# Antibody swaps against a Nanoarchaeota RelE toxin

The target is the addiction module toxin RelE from Nanoarchaeota: MFTIEYTDKVNKFLDKVKNRDPILYKSIVRKIEQIEESPYRFKPLRYDLKHYRRVHVKEPFVLVYKIDEKNRKIIIIDIDHHDKIYKKRFE

The starting antibody Fv, numbered sequentially along each chain: VH: QVQLQQSGPELVRPGASVKMSCKASGYDFLAFLLHWVKQRPGQALEWIGMIDPDEGEVTLNQKFRGKATLNVDKSSNTAYMQLSSLTSEDSAVYYCARRKRARAYWGQGTTLTVSS VL: DIQMTQSPASLSASVGETVTITCRASENIVALLTWYQQKQGKSPQLLVYNADNLGEGVPSRFSGSGSGTQFSLKINSLQPEDFGGYFCQHRYDPPLTFGGGTKLEVK

All structures and outcomes here are computed predictions, with nothing measured in a lab.

## Trial 1

Q: VH Leu33, in CDR-H1, packs against target Gln34, Glu37 and Arg41. What does VH L33P do?

A: It ranks worse than the baseline, which is still the starting design. No reliable bound structure emerges, so the new contacts are unknown. Proline has less reach than leucine and constrains the backbone, and either could disturb the fit.

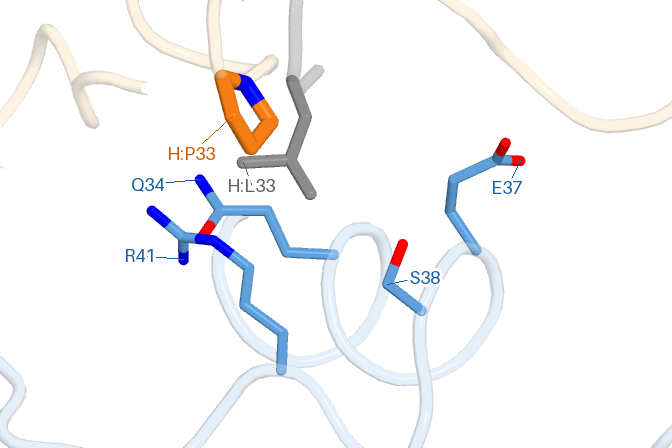
VH L33P beside target Gln34, Glu37, Ser38 and Arg41, with the old side chain gray, the new one orange and the target's residues blue. These views use one predicted model apiece and draw its polar contacts as dashes; the text follows the consensus of the predictions, so the two can differ.

## Trial 2

Q: VH Lys100, in CDR-H3, forms a salt bridge with target Glu33. How does VH K100R fare?

A: The ranking is about the same, and the baseline keeps lysine. Arginine makes the same salt bridge, which suggests that positive charge matters more here than the exact shape of the side chain.

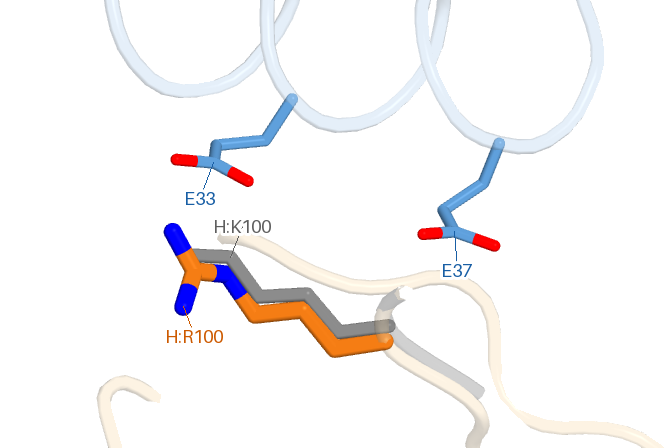
VH K100R with target Glu33 and Glu37.

## Trial 3

Q: VH Leu30, in CDR-H1, rests against Arg30 on a target helix. What happens with VH L30D?

A: The modelled interface deteriorates, and the swap is dropped. The variant cannot be placed on the target with confidence. Although aspartate complements arginine's charge, arginine also offers a hydrocarbon stretch and a flat face for packing, which leucine probably covers better.

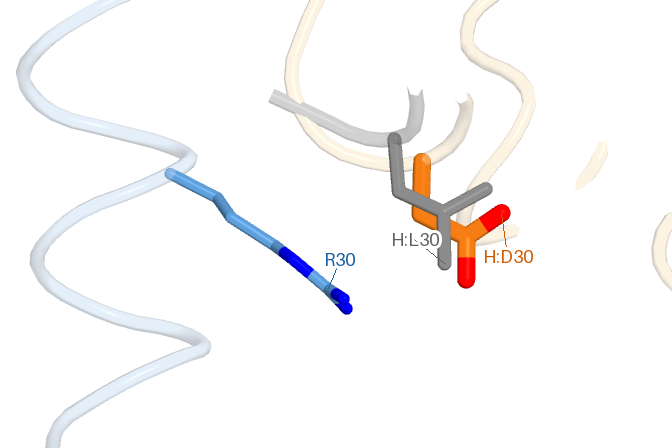
VH L30D with target Arg30.

## Trial 4

Q: VH Asp28, in CDR-H1, makes a salt bridge to target Arg30, while VL Asn53, in CDR-L2, grazes target Met1. What comes of VH D28N + VL N53H?

A: The pair is expected to give a weaker binder, so the baseline stands. The binding geometry is uncertain. Asparagine lacks the charge needed for a salt bridge, a plausible cause, but this trial cannot separate that loss from the effect of the histidine.

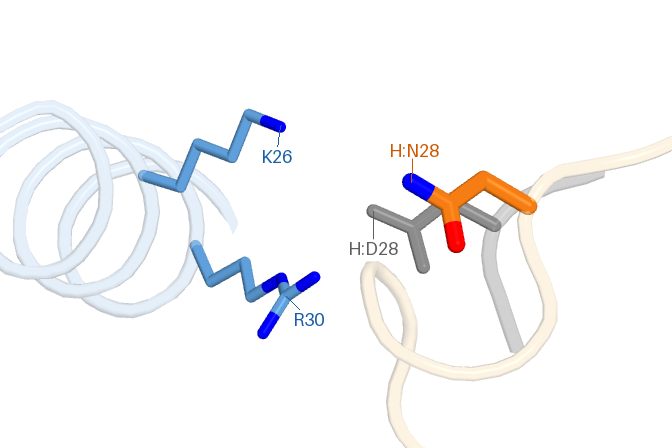
VH D28N with target Lys26 and Arg30.

## Trial 5

Q: VH Leu33 contacts target Gln34, Glu37 and Arg41, and VL Val30, in CDR-L1, lies against target Phe2 and Glu69. How does VH L33G + VL V30I compare with the baseline?

A: It ranks far worse and is set aside, with no dependable model of the complex. Glycine removes the side chain and loosens the backbone. Together with the proline result, this suggests that leucine's bulk is useful, though the larger VL isoleucine may share the blame.

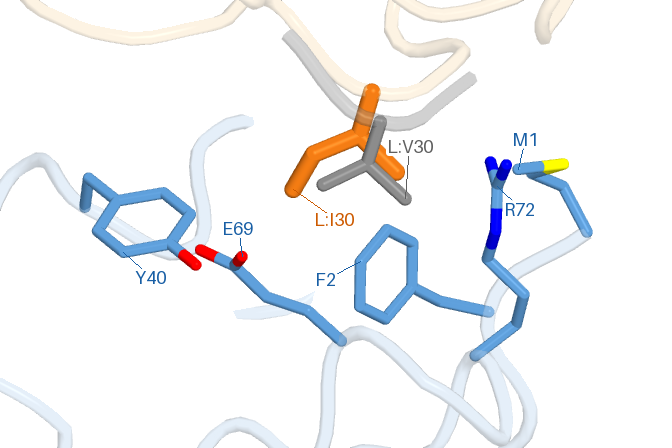
VL V30I with target Met1, Phe2, Tyr40, Glu69 and Arg72.

## Trial 6

Q: VL Tyr92, in CDR-L3, packs against target Tyr40 and Lys50 and hydrogen-bonds to target Lys50 and Glu69. What is the effect of VL Y92F?

A: The modelled interface is about as good as before, and tyrosine stays. Phenylalanine keeps the packing on target Tyr40 but loses the other contacts. The ring therefore seems to contribute more than the hydroxyl's hydrogen bonds.

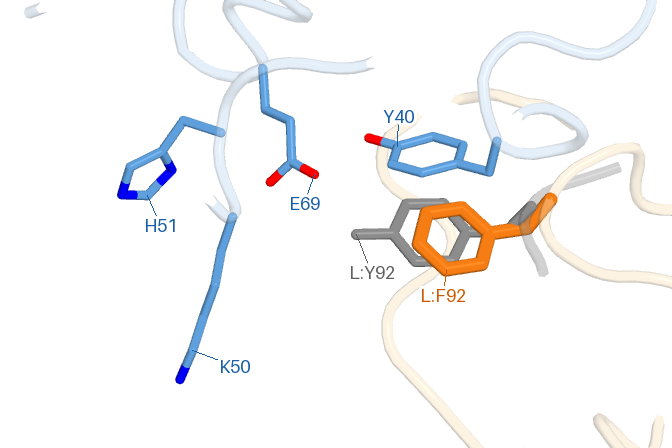
VL Y92F with target Tyr40, Lys50, His51 and Glu69.

## Trial 7

Q: VH Leu30 leans on target Arg30, and VH Lys100 pairs with target Glu33. Where does VH L30V + VH K100E land?

A: This variant is expected to be a much weaker binder and is not kept. Its position on the target is unresolved. Glutamate would set like charges against each other where a salt bridge stood, and the shorter valine may cover the target's arginine less well. Either or both could be responsible.

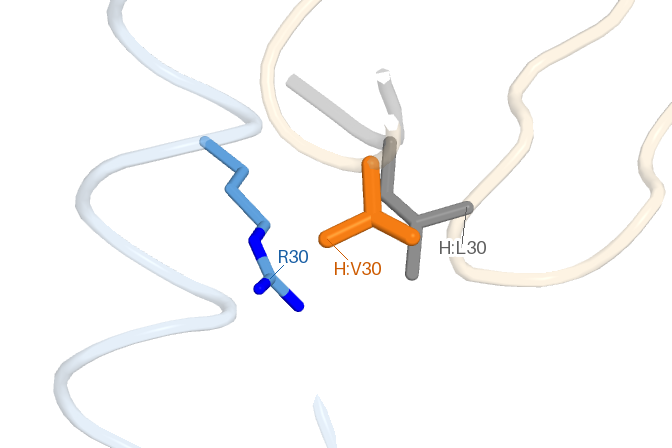
VH L30V with target Arg30.

## Trial 8

Q: In CDR-L3, VL Arg91 hydrogen-bonds to the backbone of target Glu36 and Glu37. VL Tyr92 contacts target Tyr40, Lys50 and Glu69. What follows from VL R91H + VL Y92W?

A: The design ranks worse, leaving the baseline in place. No trustworthy complex is predicted. Histidine is shorter than arginine and mostly neutral, so it may miss the backbone carbonyls, while tryptophan may be too large for the site. The two effects are not isolated.

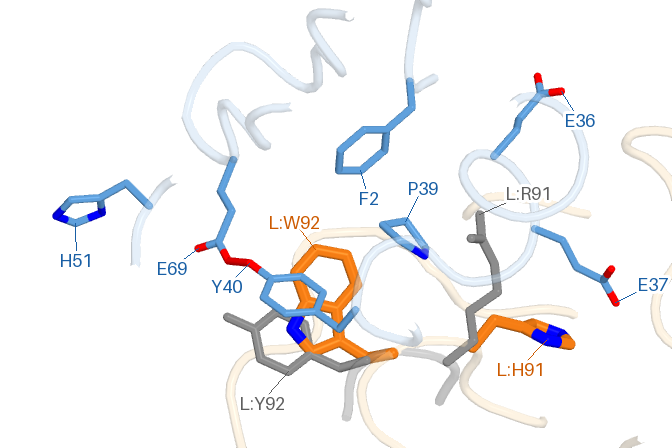
VL R91H + VL Y92W with target Phe2, Glu36, Glu37, Pro39, Tyr40, His51 and Glu69.

## Trial 9

Q: VH Asp28 forms a salt bridge with target Arg30. What does VH D28N do on its own?

A: A weaker binder is expected, and aspartate is retained. The bound arrangement is again unclear. Because asparagine is nearly the same size, the missing charge is the likely cause. This swap could account for the decline in trial 4, although VL N53H remains untested alone.

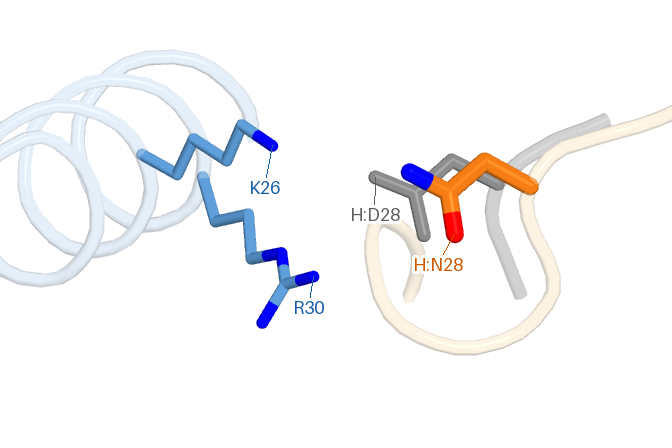
VH D28N near target Lys26 and Arg30.

## Trial 10

Q: VH Ala31, in CDR-H1, packs against target Arg30, and VL Asp93, in CDR-L3, only brushes target Tyr40 and Lys50. How does VH A31D + VL D93I fare?

A: The modelled interface improves, and this design becomes the baseline. VH Asp31 makes a salt bridge to target Arg30, and VL Ile93 packs against target Tyr40. VH Asp54 also gains packing and a salt bridge with that arginine, while VL Leu32 trades target Tyr40 for Pro39.

Both swaps suit their surroundings, one placing an acid beside a base and the other a nonpolar group beside a ring. Neither can be credited alone.

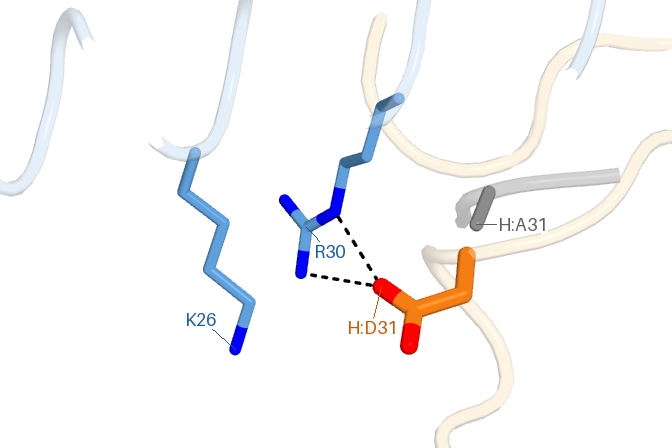
VH A31D with target Lys26 and Arg30.

## Trial 11

Q: In CDR-H2, VH Asp52 and VH Glu55 both form salt bridges with target Lys31, and VH Asp52 also hydrogen-bonds to target Gln34. What happens with VH D52Y + VH E55M?

A: The variant ranks far worse than the new baseline and is discarded. It yields no convincing bound structure. Removing both acids probably deprives the target's lysine of its charge partners, and the bulky tyrosine may also crowd the helix. How the loss divides between the swaps is unknown.

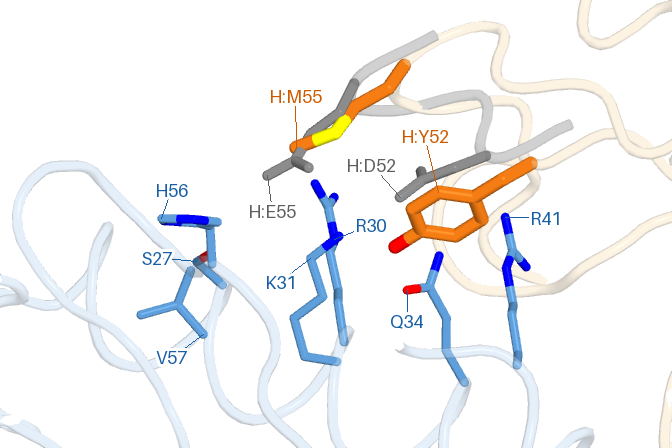
VH D52Y + VH E55M with target residues including Arg30, Lys31, Gln34 and Arg41.

## Trial 12

Q: VL Leu96, in CDR-L3, makes only glancing contact with Ser38 in a target loop. What is the effect of VL L96Y?

A: It is expected to be a much stronger binder and takes over as the baseline. The tyrosine both packs against target Ser38 and hydrogen-bonds to it. Its longer reach and polar tip probably fill a space that leucine left underused.

Contacts shift elsewhere too. VH Arg101 reaches target Met1, and VL Val30 and VL Leu32 settle against target Tyr40. Lost are the salt bridge from VH Glu57 to target Arg41, the packing of VL Val30 on target Phe2, and the hydrogen bond from VL Tyr92 to target Glu69.

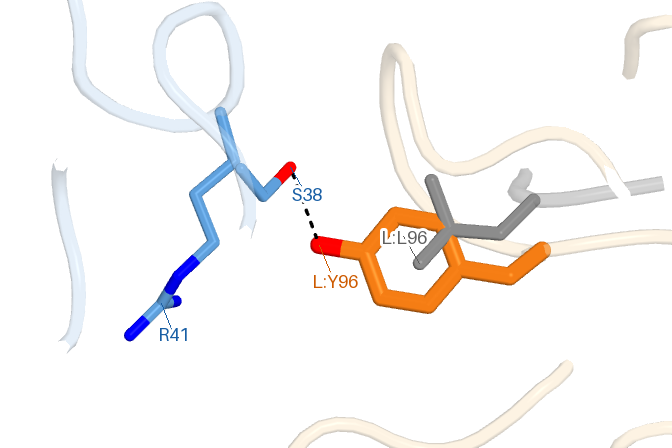
VL L96Y with target Ser38 and Arg41.

## Trial 13

Q: VH Leu30 sits against target Arg30, and VL Leu32, in CDR-L1, packs with target Phe2, Pro39 and Tyr40. What does VH L30D + VL L32D do?

A: The modelled interface deteriorates sharply, and both leucines stay. The variant has no well-defined placement of its own. VH L30D was already unfavorable alone in the starting design. VL L32D plausibly adds to the cost by pressing a charge into a largely nonpolar patch.

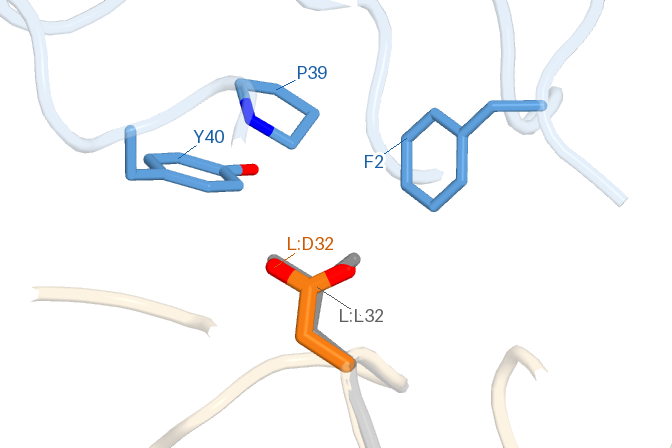
VL L32D, laid onto the baseline's pose, with target Phe2, Pro39 and Tyr40.

## Trial 14

Q: VH Glu55 pairs with target Lys31, and VL Ile93 packs against target Tyr40. How does VH E55D + VL I93G compare?

A: It ranks worse and is not carried forward. VH Asp55 keeps the salt bridge, but VL Gly93 only skims target Ser38, Tyr40 and Arg41. VH Glu57 gains salt bridges to target Lys31 and Arg41, while other contacts disappear, including the hydrogen bond from VH His35 to target Glu37. Losing isoleucine's packing is a plausible cause, though the shorter acid may contribute.

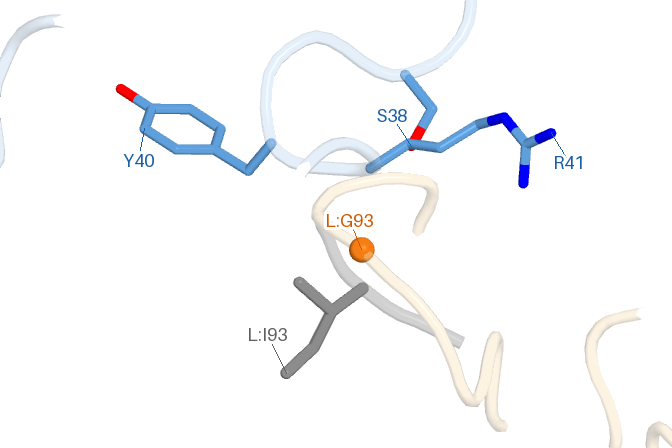
VL I93G with target Ser38, Tyr40 and Arg41.

## Trial 15

Q: VL Ala31, in CDR-L1, lies just within reach of target Arg72. What comes of VL A31G?

A: The design is expected to be a weaker binder, so alanine remains. Glycine makes the same marginal contact, and the contacts do not explain the result. A more flexible loop is one possibility.

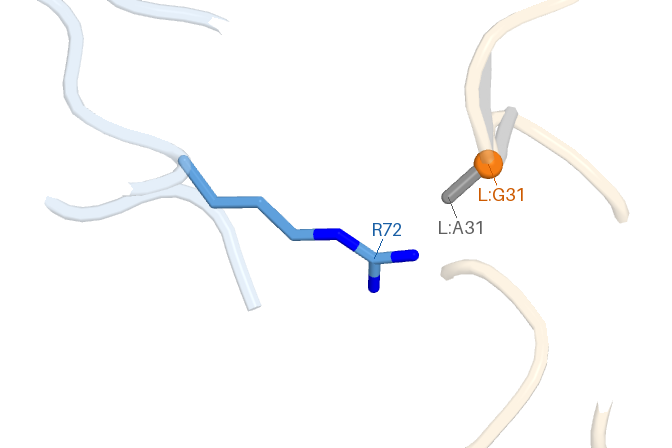
VL A31G with target Arg72.

## Trial 16

Q: VL Tyr92 packs against target Tyr40 and, in this baseline, hydrogen-bonds to target Ser38 through its backbone. What happens with VL Y92S?

A: The ranking is far worse, and the baseline holds. Serine scarcely reaches target Tyr40. VL Val30 also leaves that ring, and VL Asp52 loses its salt bridge to target Arg72. A few contacts gained with target Phe2 and Arg41 do not appear to compensate. Since phenylalanine was tolerated earlier, the aromatic ring is probably what this position needs.

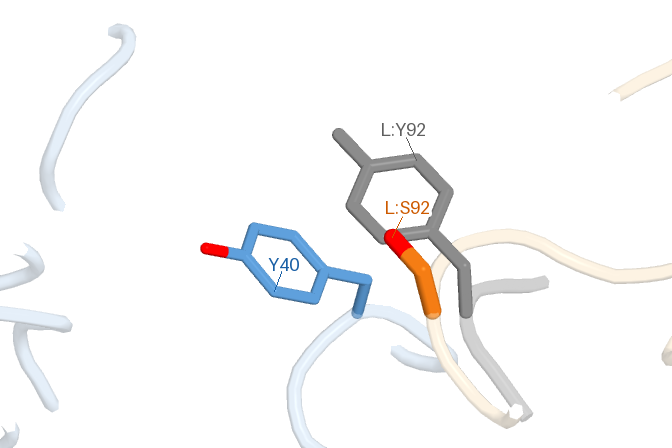
VL Y92S with target Tyr40.

## The resulting design

The best design comes from trial 12 and carries VH A31D + VL D93I + VL L96Y. It ranks far better than the starting antibody, and its interface is predicted with confidence.

Its sequence is: VH: QVQLQQSGPELVRPGASVKMSCKASGYDFLDFLLHWVKQRPGQALEWIGMIDPDEGEVTLNQKFRGKATLNVDKSSNTAYMQLSSLTSEDSAVYYCARRKRARAYWGQGTTLTVSS VL: DIQMTQSPASLSASVGETVTITCRASENIVALLTWYQQKQGKSPQLLVYNADNLGEGVPSRFSGSGSGTQFSLKINSLQPEDFGGYFCQHRYIPPYTFGGGTKLEVK

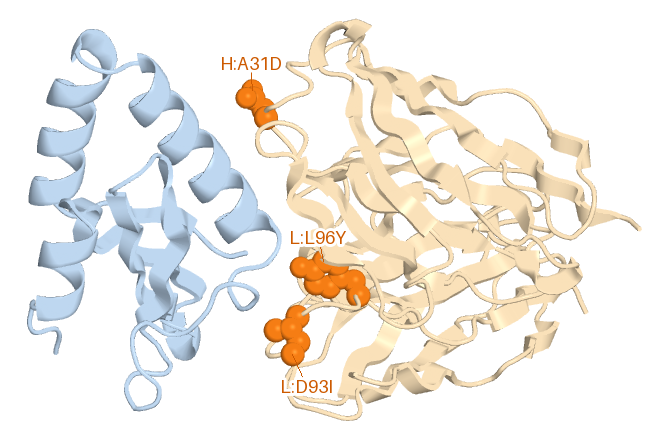
The whole final complex, with the target pale blue, the binder pale orange and the side chains that differ from the start as orange spheres.

## What this target wants

Along the target's helix, the predictions favor matched charges. VH Asp28, Asp31 and Asp54 surround target Arg30, and VH Asp52 and Glu55 meet target Lys31. Target Glu33 takes lysine or arginine at VH 100, and target Glu36 pairs with VH Arg101. Packing appears to matter too, with leucine preferred at VH 30 and VH 33.

At the adjoining target loop, they favor tyrosine at VL 96 against target Ser38, the clearest gain from a single swap. Target Tyr40 suits tyrosine or phenylalanine at VL 92, with nonpolar neighbors at VL 30, 32 and 93. VL Arg91 holds the backbone just before this loop.

The predictions argue against removing or reversing the paired charges, replacing packing leucines with aspartate, and shrinking VL 92 to serine. Every variant that introduces glycine or proline also ranks worse. Several of these lessons rest on paired swaps, so they are less certain for individual positions.